Designing an antibody against acyl-coenzyme A thioesterase 13

The surface this antibody Fv covers on acyl-coenzyme A thioesterase 13, from Botryosphaeriales, spans strands, helices and loops. Leucines and acidic residues sit side by side on the strands, the helices supply positive charges, and an exposed phenylalanine lies beside an acidic loop.

Target sequence: MSEPIKTRGSKYIKYVLENQSYKRFDATAIRQCELLDAQARAPKAADRTLPLATTAWKVFVPEELTNAGGALHGGAVATLFDMLTSFTISCAEDVEGTGWEVNNVSRTLNCSYLKPIMQGEYMRVECEVTALGKRNGLCRGVMRKWNKEREDGAGGDVCYTCEHGKVNTGIAASKL

Starting design: VH: EVKLHQSGAELVNPGASVKISCKAPGYKIIFSKMEWVKQRPGHGLEWIGEIIGLLDIINYNEKFKDKATFTADTSSNTAYMQLSSLTSDDSAVYYCAKLRDDYWGQGTTVTVSS VL: DIELTQSPSSMYASLGERVTITCKASQDIDNYLNWFQQKPGKSPKTLIYHYKYLEDGVPSRFSGSGSGQDYSLIISSLEFEDMGIYYCLQSDQLPRTFGGGTKLELK

The predicted pose of the binder on its target:
Amino acid sequence: MSEPIKTRGSKYIKYVLENQSYKRFDATAIRQCELLDAQARAPKAADRTLPLATTAWKVFVPEELTNAGGALHGGAVATLFDMLTSFTISCAEDVEGTGWEVNNVSRTLNCSYLKPIMQGEYMRVECEVTALGKRNGLCRGVMRKWNKEREDGAGGDVCYTCEHGKVNTGIAASKL
Amino acid sequence: EVKLHQSGAELVNPGASVKISCKAPGYKIIFSKMEWVKQRPGHGLEWIGEIIGLLDIINYNEKFKDKATFTADTSSNTAYMQLSSLTSDDSAVYYCAKLRDDYWGQGTTVTVSS
Amino acid sequence: DIELTQSPSSMYASLGERVTITCKASQDIDNYLNWFQQKPGKSPKTLIYHYKYLEDGVPSRFSGSGSGQDYSLIISSLEFEDMGIYYCLQSDQLPRTFGGGTKLELK
């Protein structure tokens, strides 16, 4: 893996972090996220089974993101996976000129809710871009309990997972 | 418990510059951020600003934008704050911090002779 | 800039006493308020994140509450080790700003 990259990531996250007046529905979720790592597969990497990009995040769970029982709301889980796996597409090395760097939308977002994460806790969110084709992409995500035994929080119990089907909407038809 | 490690005390003349270093052995600065805080008697704590590594964001408190300059060296995992055109008002203890996670440096005392 | 006004600026309290320190913001800060403790000769220490959540290792006798412009730090039963200066910090808007501090001394 190469050195961590300066993210070319969505201007959206930068905008929210710089614009403290941003109040749209996802503002609270974004403000809880801290990027821990961003890696891209080298264009000529010998092992083509590696993900095209990965990110790791530390995320705080405040009351505002929880259900009535104090657990991270199932909708907040979906929102976070949508945001963070989509951000991870922007970290891939080979997206310039493909349309993926311009615009994309969700086709599917399938979440599994295995164990709760409670308000006041941290979680480690791991995202990957598994494959990017001409029109369709696949991202995966895992939310783990934060492992307090490690500075990077790695190795905690899996609590939520997702598979996120993406569609490239930034293509000119003649380029594919 | 691993904390932030700052460079030592500085005694300097008015009009000079100083550069304070802050090493973070417990996390990679480029994947997070570093904040800087000023403390002097009678003025409490003042937030100077922050540098956010991978997002390439530097936010200065407007009060300090012509006084402080932030940089970071990813290879040594060290953040820096340079203070320029020093006056007696700049005599203070300066902290680096990651306020959200209870990371604080030990403080660097800067004394500007009058 | 958002101004934070802490009250009181200093106080004396007895061991076992309930202590309340307040922080009033000049505008609604939407719970983006932290609390810090600083002991003499030491660096500050984060106590509370996002108005009410205790940092790891902070004793449960500390709690935070509030909303909008008005926030409080509460020590349910004062202990000797709680002496020092307490600061609030808002993170709703840049620049982040601290309150003026509350010095807590043993009676």
């Amino acid at each position: 893996m190469s050195e961590p990259i300066k993210t070319r990531g969505s201007k959206y996250i930068k905008y929210v972090l710089e614009n403290q007046s941003y109040k749209r529905f996802d503002a609270t979720a974004i403000r809880q996220c801290e990027l821990l790592d961003a890696q891209a597969r080298a264009p000529k990497a010998a092992d083509r089974t590696l993900p095209l990009a990965t990110t790791a995040w530390k995320v705080f769970v405040p009351e505002e993101l929880t259900n009535a029982g104090g657990a991270l709301h199932g909708g907040a889980v979906a929102t976070l996976f949508d945001m963070l796996t989509s951000f991870t597409i922007s970290c891939a090395e080979d997206v310039e000129g493909t349309g993926w760097e311009v615009n994309n939308v969700s086709r599917t977002l399938n979440c599994s809710y295995l164990k709760p994460i409670m308000q006041g806790e941290y979680m480690r969110v791991e995202c990957e871009v598994t494959a990017l084709g001409k029109r369709n992409g696949l991202c995966r995500g895992v939310m783990r309990k934060w492992n307090k035994e490690r500075e990077d929080g790695a190795g905690g119990d899996v609590c939520y997972t997702c598979e996120h089907g993406k569609v490239n909407t930034g293509i000119a038809a003649s380029k594919l | 418990e691993v904390k932030l490690h700052q460079s030592g005390a500085e005694l300097v003349n008015p009009g000079a510059s100083v550069k304070i270093s802050c090493k973070a052995p417990g996390y990679k600065i480029i994947f997070s951020k570093m904040e800087w805080v000023k403390q002097r008697p009678g003025h409490g704590l003042e937030w100077i600003g922050e540098i956010i590594g991978l997002l390439d964001i530097i936010n200065y408190n407007e009060k300090f934008k012509d006084k402080a300059t932030f940089t970071a060296d990813t290879s040594s995992n060290t953040a820096y704050m340079q203070l320029s055109s020093l006056t007696s008002d700049d005599s203070a203890v300066y902290y680096c911090a990651k306020l959200r996670d209870d990371y604080w440096g030990q403080g660097t005392t800067v004394t500007v002779s009058s | 800039d958002i101004e934070l006004t802490q009250s009181p600026s200093s106080m004396y309290a007895s061991l076992g006493e309930r202590v309340t320190i307040t922080c009033k913001a000049s505008q609604d800060i939407d719970n983006y308020l932290n609390w810090f403790q600083q002991k003499p000769g030491k660096s500050p220490k984060t106590l509370i994140y996002h108005y009410k959540y205790l940092e790891d290792g902070v004793p449960s006798r500390f709690s935070g509450s509030g909303s909008g412009q008005d926030y409080s730090l509460i020590i349910s039963s004062l202990e000797f080790e709680d002496m020092g200066i307490y600061y609030c910090l808002q993170s709703d808007q840049l620049p982040r700003t601290f309150g003026g501090g509350t010095k807590l001394e043993l009676k």

All structures and outcomes here come from a structural model, so they are plausible predictions that no experiment has checked. Antibody residues are marked heavy or light, and numbering runs sequentially along each chain.

1. Problem: What does heavy Arg100→Ser, in CDR-H3, do to the starting design? Solution: It ranks far lower, so the start remains the current lead. The arginine hydrogen-bonds to the backbone of target Gln32, while the serine candidate cannot be placed reliably. Serine gives up reach, bulk and charge at once, so that one bond need not be the cause.

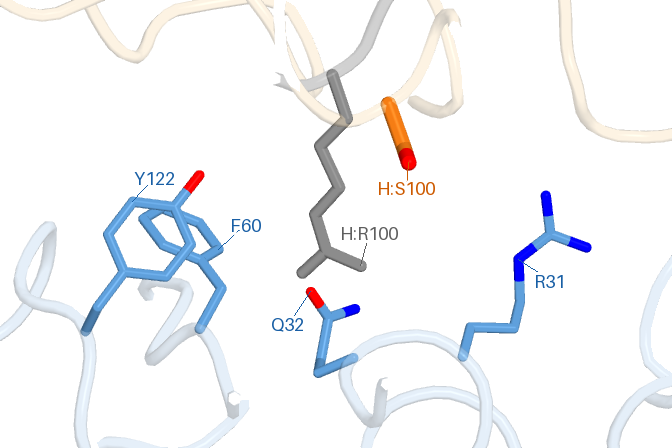
Heavy Arg100→Ser with target Arg31, Gln32, Phe60 and Tyr122, showing the old side chain in gray, the new in orange and the target in blue. Only one of the repeated predictions is pictured each time, with dashes for its possible hydrogen bonds; the text follows the consensus of the predictions, so the two can differ.

2. Problem: How do heavy Phe31→Leu in CDR-H1 and light Tyr53→Ala in CDR-L2 fare together? Solution: The pair is expected to hurt badly. Heavy Phe31 rests against target Pro4, Leu36 and Asp37. Light Tyr53 covers target Phe60, Pro62, Gln119 and Gly120, hydrogen-bonding to Gln119 and the Glu63 backbone. Without these rings, no dependable complex emerges. Lost packing is a likely cause, though the two effects cannot be separated.

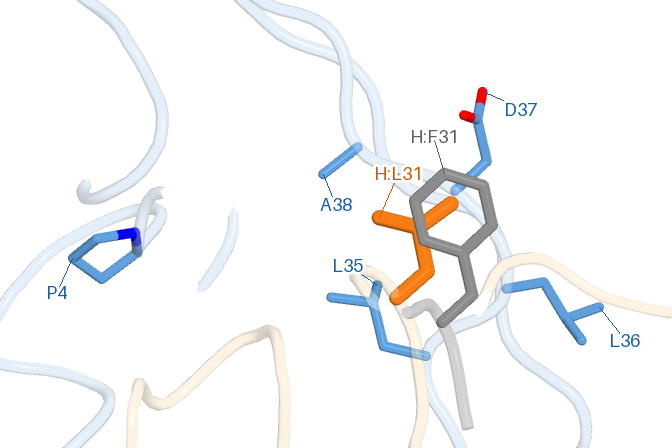
Heavy Phe31→Leu beside target Pro4, Leu36 and Asp37.

3. Problem: What about heavy Asp101→Val in CDR-H3 with light Asp92→Glu in CDR-L3? Solution: This candidate ranks far lower, and its position on the target is uncertain. Heavy Asp101 sits near the like charge of target Glu34 but forms a salt bridge with target Lys58. Light Asp92 pairs with target Lys23 and Arg31. Removing one acid and lengthening the other may cost more than any relief from repulsion.

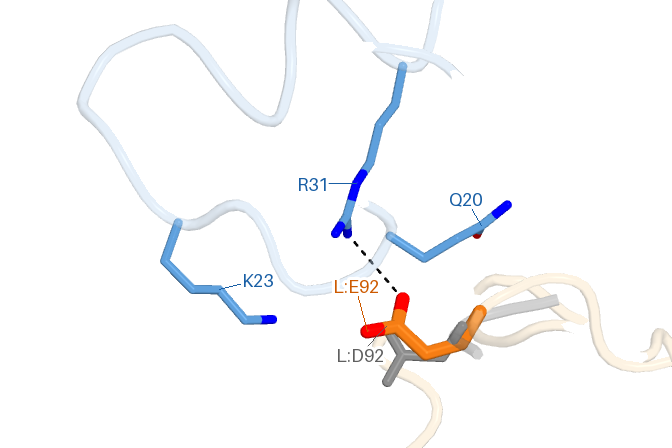
Light Asp92→Glu with target Gln20, Lys23 and Arg31.

4. Problem: Where does light Leu94→Phe, in CDR-L3, place the design? Solution: It ranks higher and becomes the current lead. Both side chains lie against target Gln20, where a flat ring may offer more surface. Elsewhere, heavy Lys28 gains a salt bridge to target Asp37, heavy Ser32 settles against target Glu34, and heavy Leu54 meets target Ile5. Heavy Arg100 loses its bond to target Gln32, which suggests that bond is dispensable.

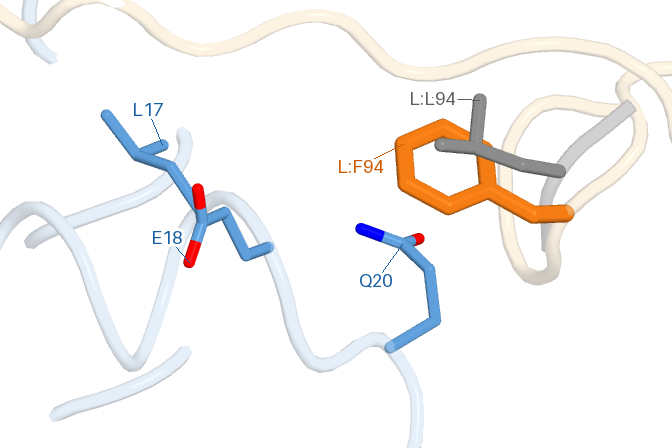
Light Leu94→Phe near target Leu17, Glu18 and Gln20.

5. Problem: What follows from heavy Ile52→Tyr and heavy Asp56→Glu, both in CDR-H2? Solution: They are expected to help, and both join the current lead. Heavy Asp56 only grazes target Lys14 and Glu18, whereas the glutamate hydrogen-bonds to Lys14 through its own backbone. Neither residue at heavy 52 makes a lasting contact here. Heavy Arg100 regains its bond, while packing is lost between heavy Leu54 and target Ile5, and between light Tyr49 and target Tyr122. The loop may simply sit better, but neither change can be credited alone.

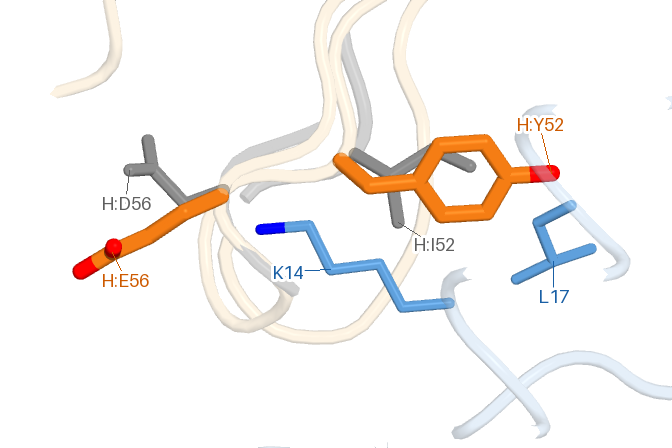
Heavy Asp56→Glu and heavy Ile52→Tyr with target Lys14 and Leu17.

6. Problem: How does light Tyr53→Trp compare? Solution: It ranks lower and is dropped. Tryptophan keeps the packing against target Phe60, Gln119 and Gly120 but loses the hydrogen bonds to Gln119 and the Glu63 backbone. This site appears to reward tyrosine's hydroxyl as well as its ring.

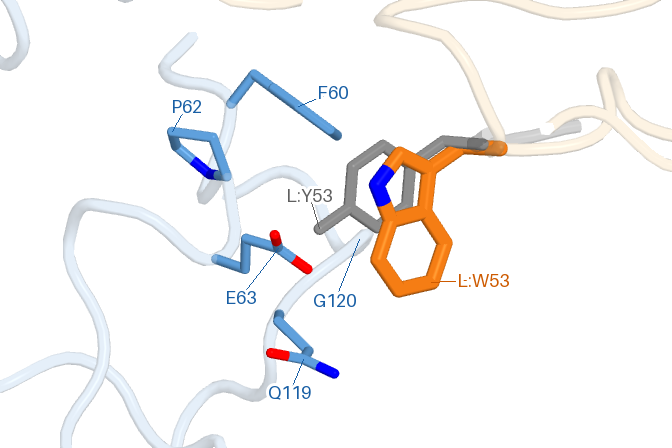
Light Tyr53→Trp among target Phe60, Glu63, Gln119 and Gly120.

7. Problem: What happens with heavy Phe31→Trp plus heavy Lys98→Asn in CDR-H3? Solution: The candidate falls far below the current lead and finds no convincing placement. In the lead, heavy Phe31 touches target Leu36 and Asp37, and heavy Lys98 forms a salt bridge with target Glu34. Short, neutral asparagine cannot replace that charge pair, and tryptophan may crowd the strand.

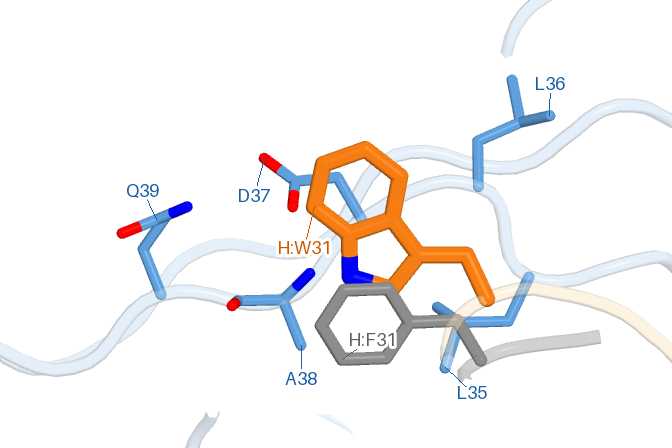
Heavy Phe31→Trp, overlaid on the earlier pose, with target Leu35 through Gln39.

8. Problem: And if heavy Phe31→Trp comes with heavy Ile57→Tyr in CDR-H2? Solution: This combination is expected to hurt greatly. Heavy Ile57 nestles against target Lys14, Leu17 and Glu18 on a helix, and with both side chains enlarged the model settles on no clear arrangement. Tryptophan, shared with the previous candidate, is a suspect, but it is not tested alone.

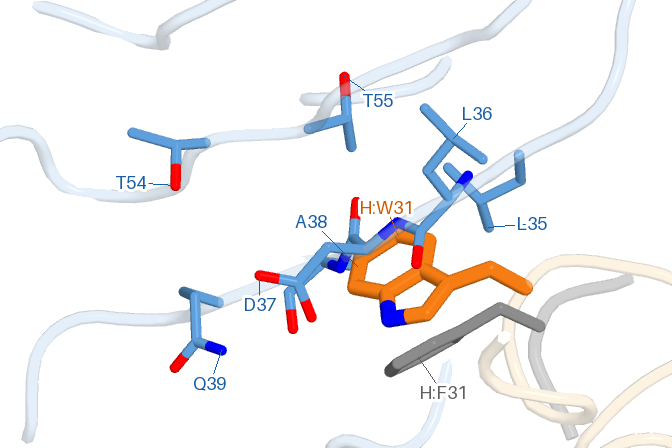
Heavy Phe31→Trp, overlaid on the earlier pose, near target Leu36, Asp37, Thr54 and Thr55.

9. Problem: What is the effect of heavy Leu54→Arg in CDR-H2? Solution: The design ranks far lower. Leucine fits against target Thr7 and Leu35, while arginine leaves the complex poorly defined. A long, charged side chain probably suits this partly hydrophobic spot badly.

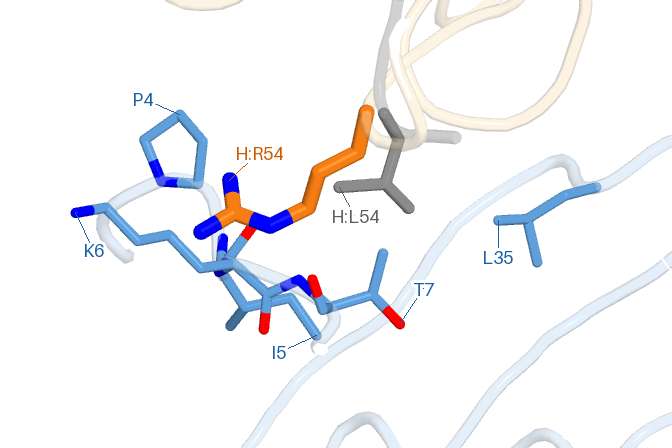
Heavy Leu54→Arg, overlaid on the earlier pose, with target Ile5, Lys6, Thr7 and Leu35.

10. Problem: How does CDR-L2 respond to light Tyr51→Ile and light Asp56→Tyr? Solution: Together they rank far lower. Light Tyr51 touches and hydrogen-bonds to target Glu63, and light Asp56 pairs with target Lys148. Neither replacement holds a contact, and the salt bridge from light Asp30 to target Lys23 also disappears. These polar losses plausibly explain the drop.

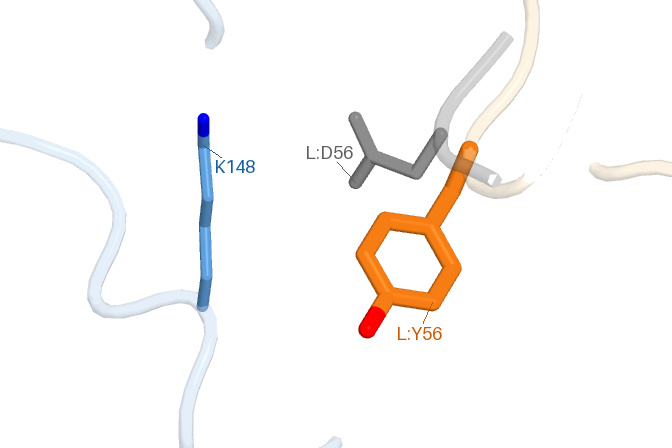
Light Asp56→Tyr with target Lys148.

11. Problem: What comes of heavy Asn59→Arg in CDR-H2, light Tyr32→Phe in CDR-L1 and light Tyr49→Arg in the framework? Solution: The trio is expected to hurt severely and yields no trustworthy pose. In the lead, heavy Asn59 merely brushes target Leu17 and Glu18, light Tyr32 lies against target Arg31, and light Tyr49 meets target Phe60. Trading that last aromatic pairing for a charge could be costly, though any of the three may contribute.

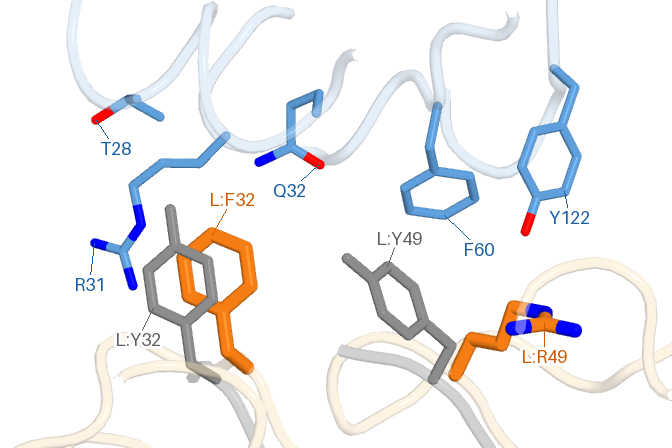
Light Tyr32→Phe and light Tyr49→Arg with target Arg31, Gln32, Phe60 and Tyr122.

12. Problem: What comes of heavy Phe31→Thr, light Asp30→Tyr in CDR-L1 and light Glu55→Gln in CDR-L2? Solution: The candidate ranks higher, and all three enter the current lead. Threonine replaces the ring's packing with a hydrogen bond to the backbone of target Leu36. Light Tyr30 lies along target Lys23 in place of a salt bridge, and light Gln55 gives up a faint contact with target Tyr122, which light Tyr49 now rests against. Hydrogen bonds from heavy Arg100 to target Gln32 and heavy Tyr103 to target Glu151 vanish. A small hydroxyl side chain may suit the strand's backbone, but the gain belongs to the set.

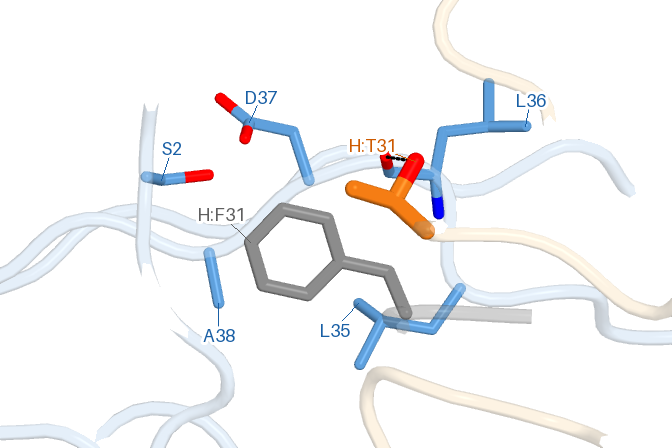
Heavy Phe31→Thr beside target Leu35, Leu36 and Asp37.

13. Problem: How do heavy Ser32→His in CDR-H1 and light Gln93→Glu in CDR-L3 fare? Solution: They rank lower and are not kept. Histidine retains serine's hydrogen bond to target Glu34 but not its close packing. Light Gln93 bonds to the backbone of target Gln20 and touches target Ser21, whereas glutamate only skims Ser21. That may be because a carboxylate, unlike an amide, cannot donate a hydrogen bond.

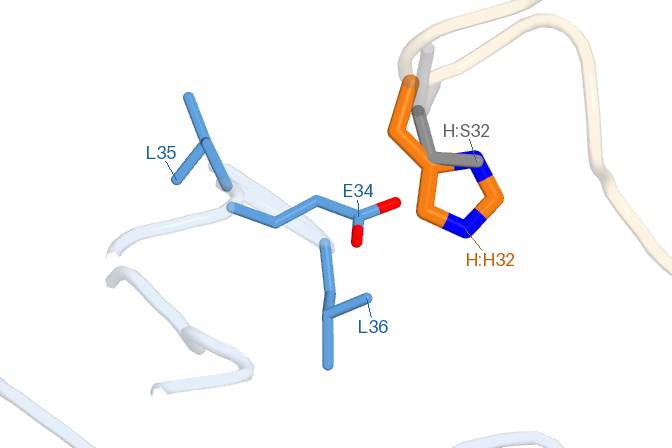
Heavy Ser32→His with target Glu34, Leu35 and Leu36.

14. Problem: What do heavy Leu54→Phe, light Tyr49→Trp and light Tyr53→Arg do together? Solution: They rank far lower, leaving the current lead in place. Heavy Leu54 contacts target Leu35 and Asp37, but phenylalanine only grazes target Cys91, suggesting a shifted antibody. Both light-chain replacements lose hold of the patch around target Phe60, and light Gln93 loses its bond to target Gln20.

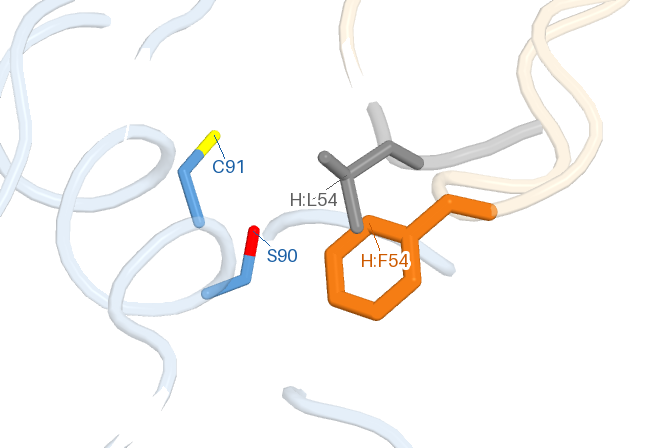
Heavy Leu54→Phe with target Ser90 and Cys91, the earlier antibody overlaid on the new pose.

The best design is candidate 12, which ranks far higher than the start and has a confidently predicted interface. It carries heavy Phe31→Thr, Ile52→Tyr and Asp56→Glu, with light Asp30→Tyr, Glu55→Gln and Leu94→Phe.

Final design: VH: EVKLHQSGAELVNPGASVKISCKAPGYKIITSKMEWVKQRPGHGLEWIGEIYGLLEIINYNEKFKDKATFTADTSSNTAYMQLSSLTSDDSAVYYCAKLRDDYWGQGTTVTVSS VL: DIELTQSPSSMYASLGERVTITCKASQDIYNYLNWFQQKPGKSPKTLIYHYKYLQDGVPSRFSGSGSGQDYSLIISSLEFEDMGIYYCLQSDQFPRTFGGGTKLELK

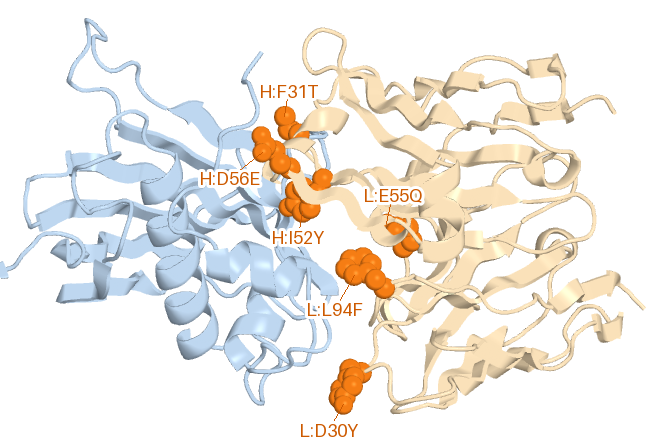
The final complex, with the target pale blue, the antibody pale orange and side chains that differ from the start as orange spheres.

So what does this target want? Around target Phe60, the predictions favor rings at light 49, 50 and 53, especially a tyrosine at 53 that both packs and hydrogen-bonds. They also favor phenylalanine at light 94, against target Gln20, the only gain traced to a single change. Along target Glu34 to Asp37, the preferred design uses small hydroxyl side chains at heavy 31 and 32, leucine at heavy 54, and heavy Tyr52, which in the final model bonds to the Leu35 backbone. Heavy Ile57 covers the nearby helix. Matched charges complete the interface: heavy Lys98 with target Glu34, heavy Asp101 with target Lys58, light Asp56 with target Lys148, and light Asp92 with target Lys23 and Arg31.

The clearest things to avoid are serine at heavy 100, arginine at heavy 54 and tryptophan at light 53, each expected to hurt on its own. Combined changes also argue, less firmly, against extra bulk at heavy 31, 32 and 57, and against disturbing those four charged residues.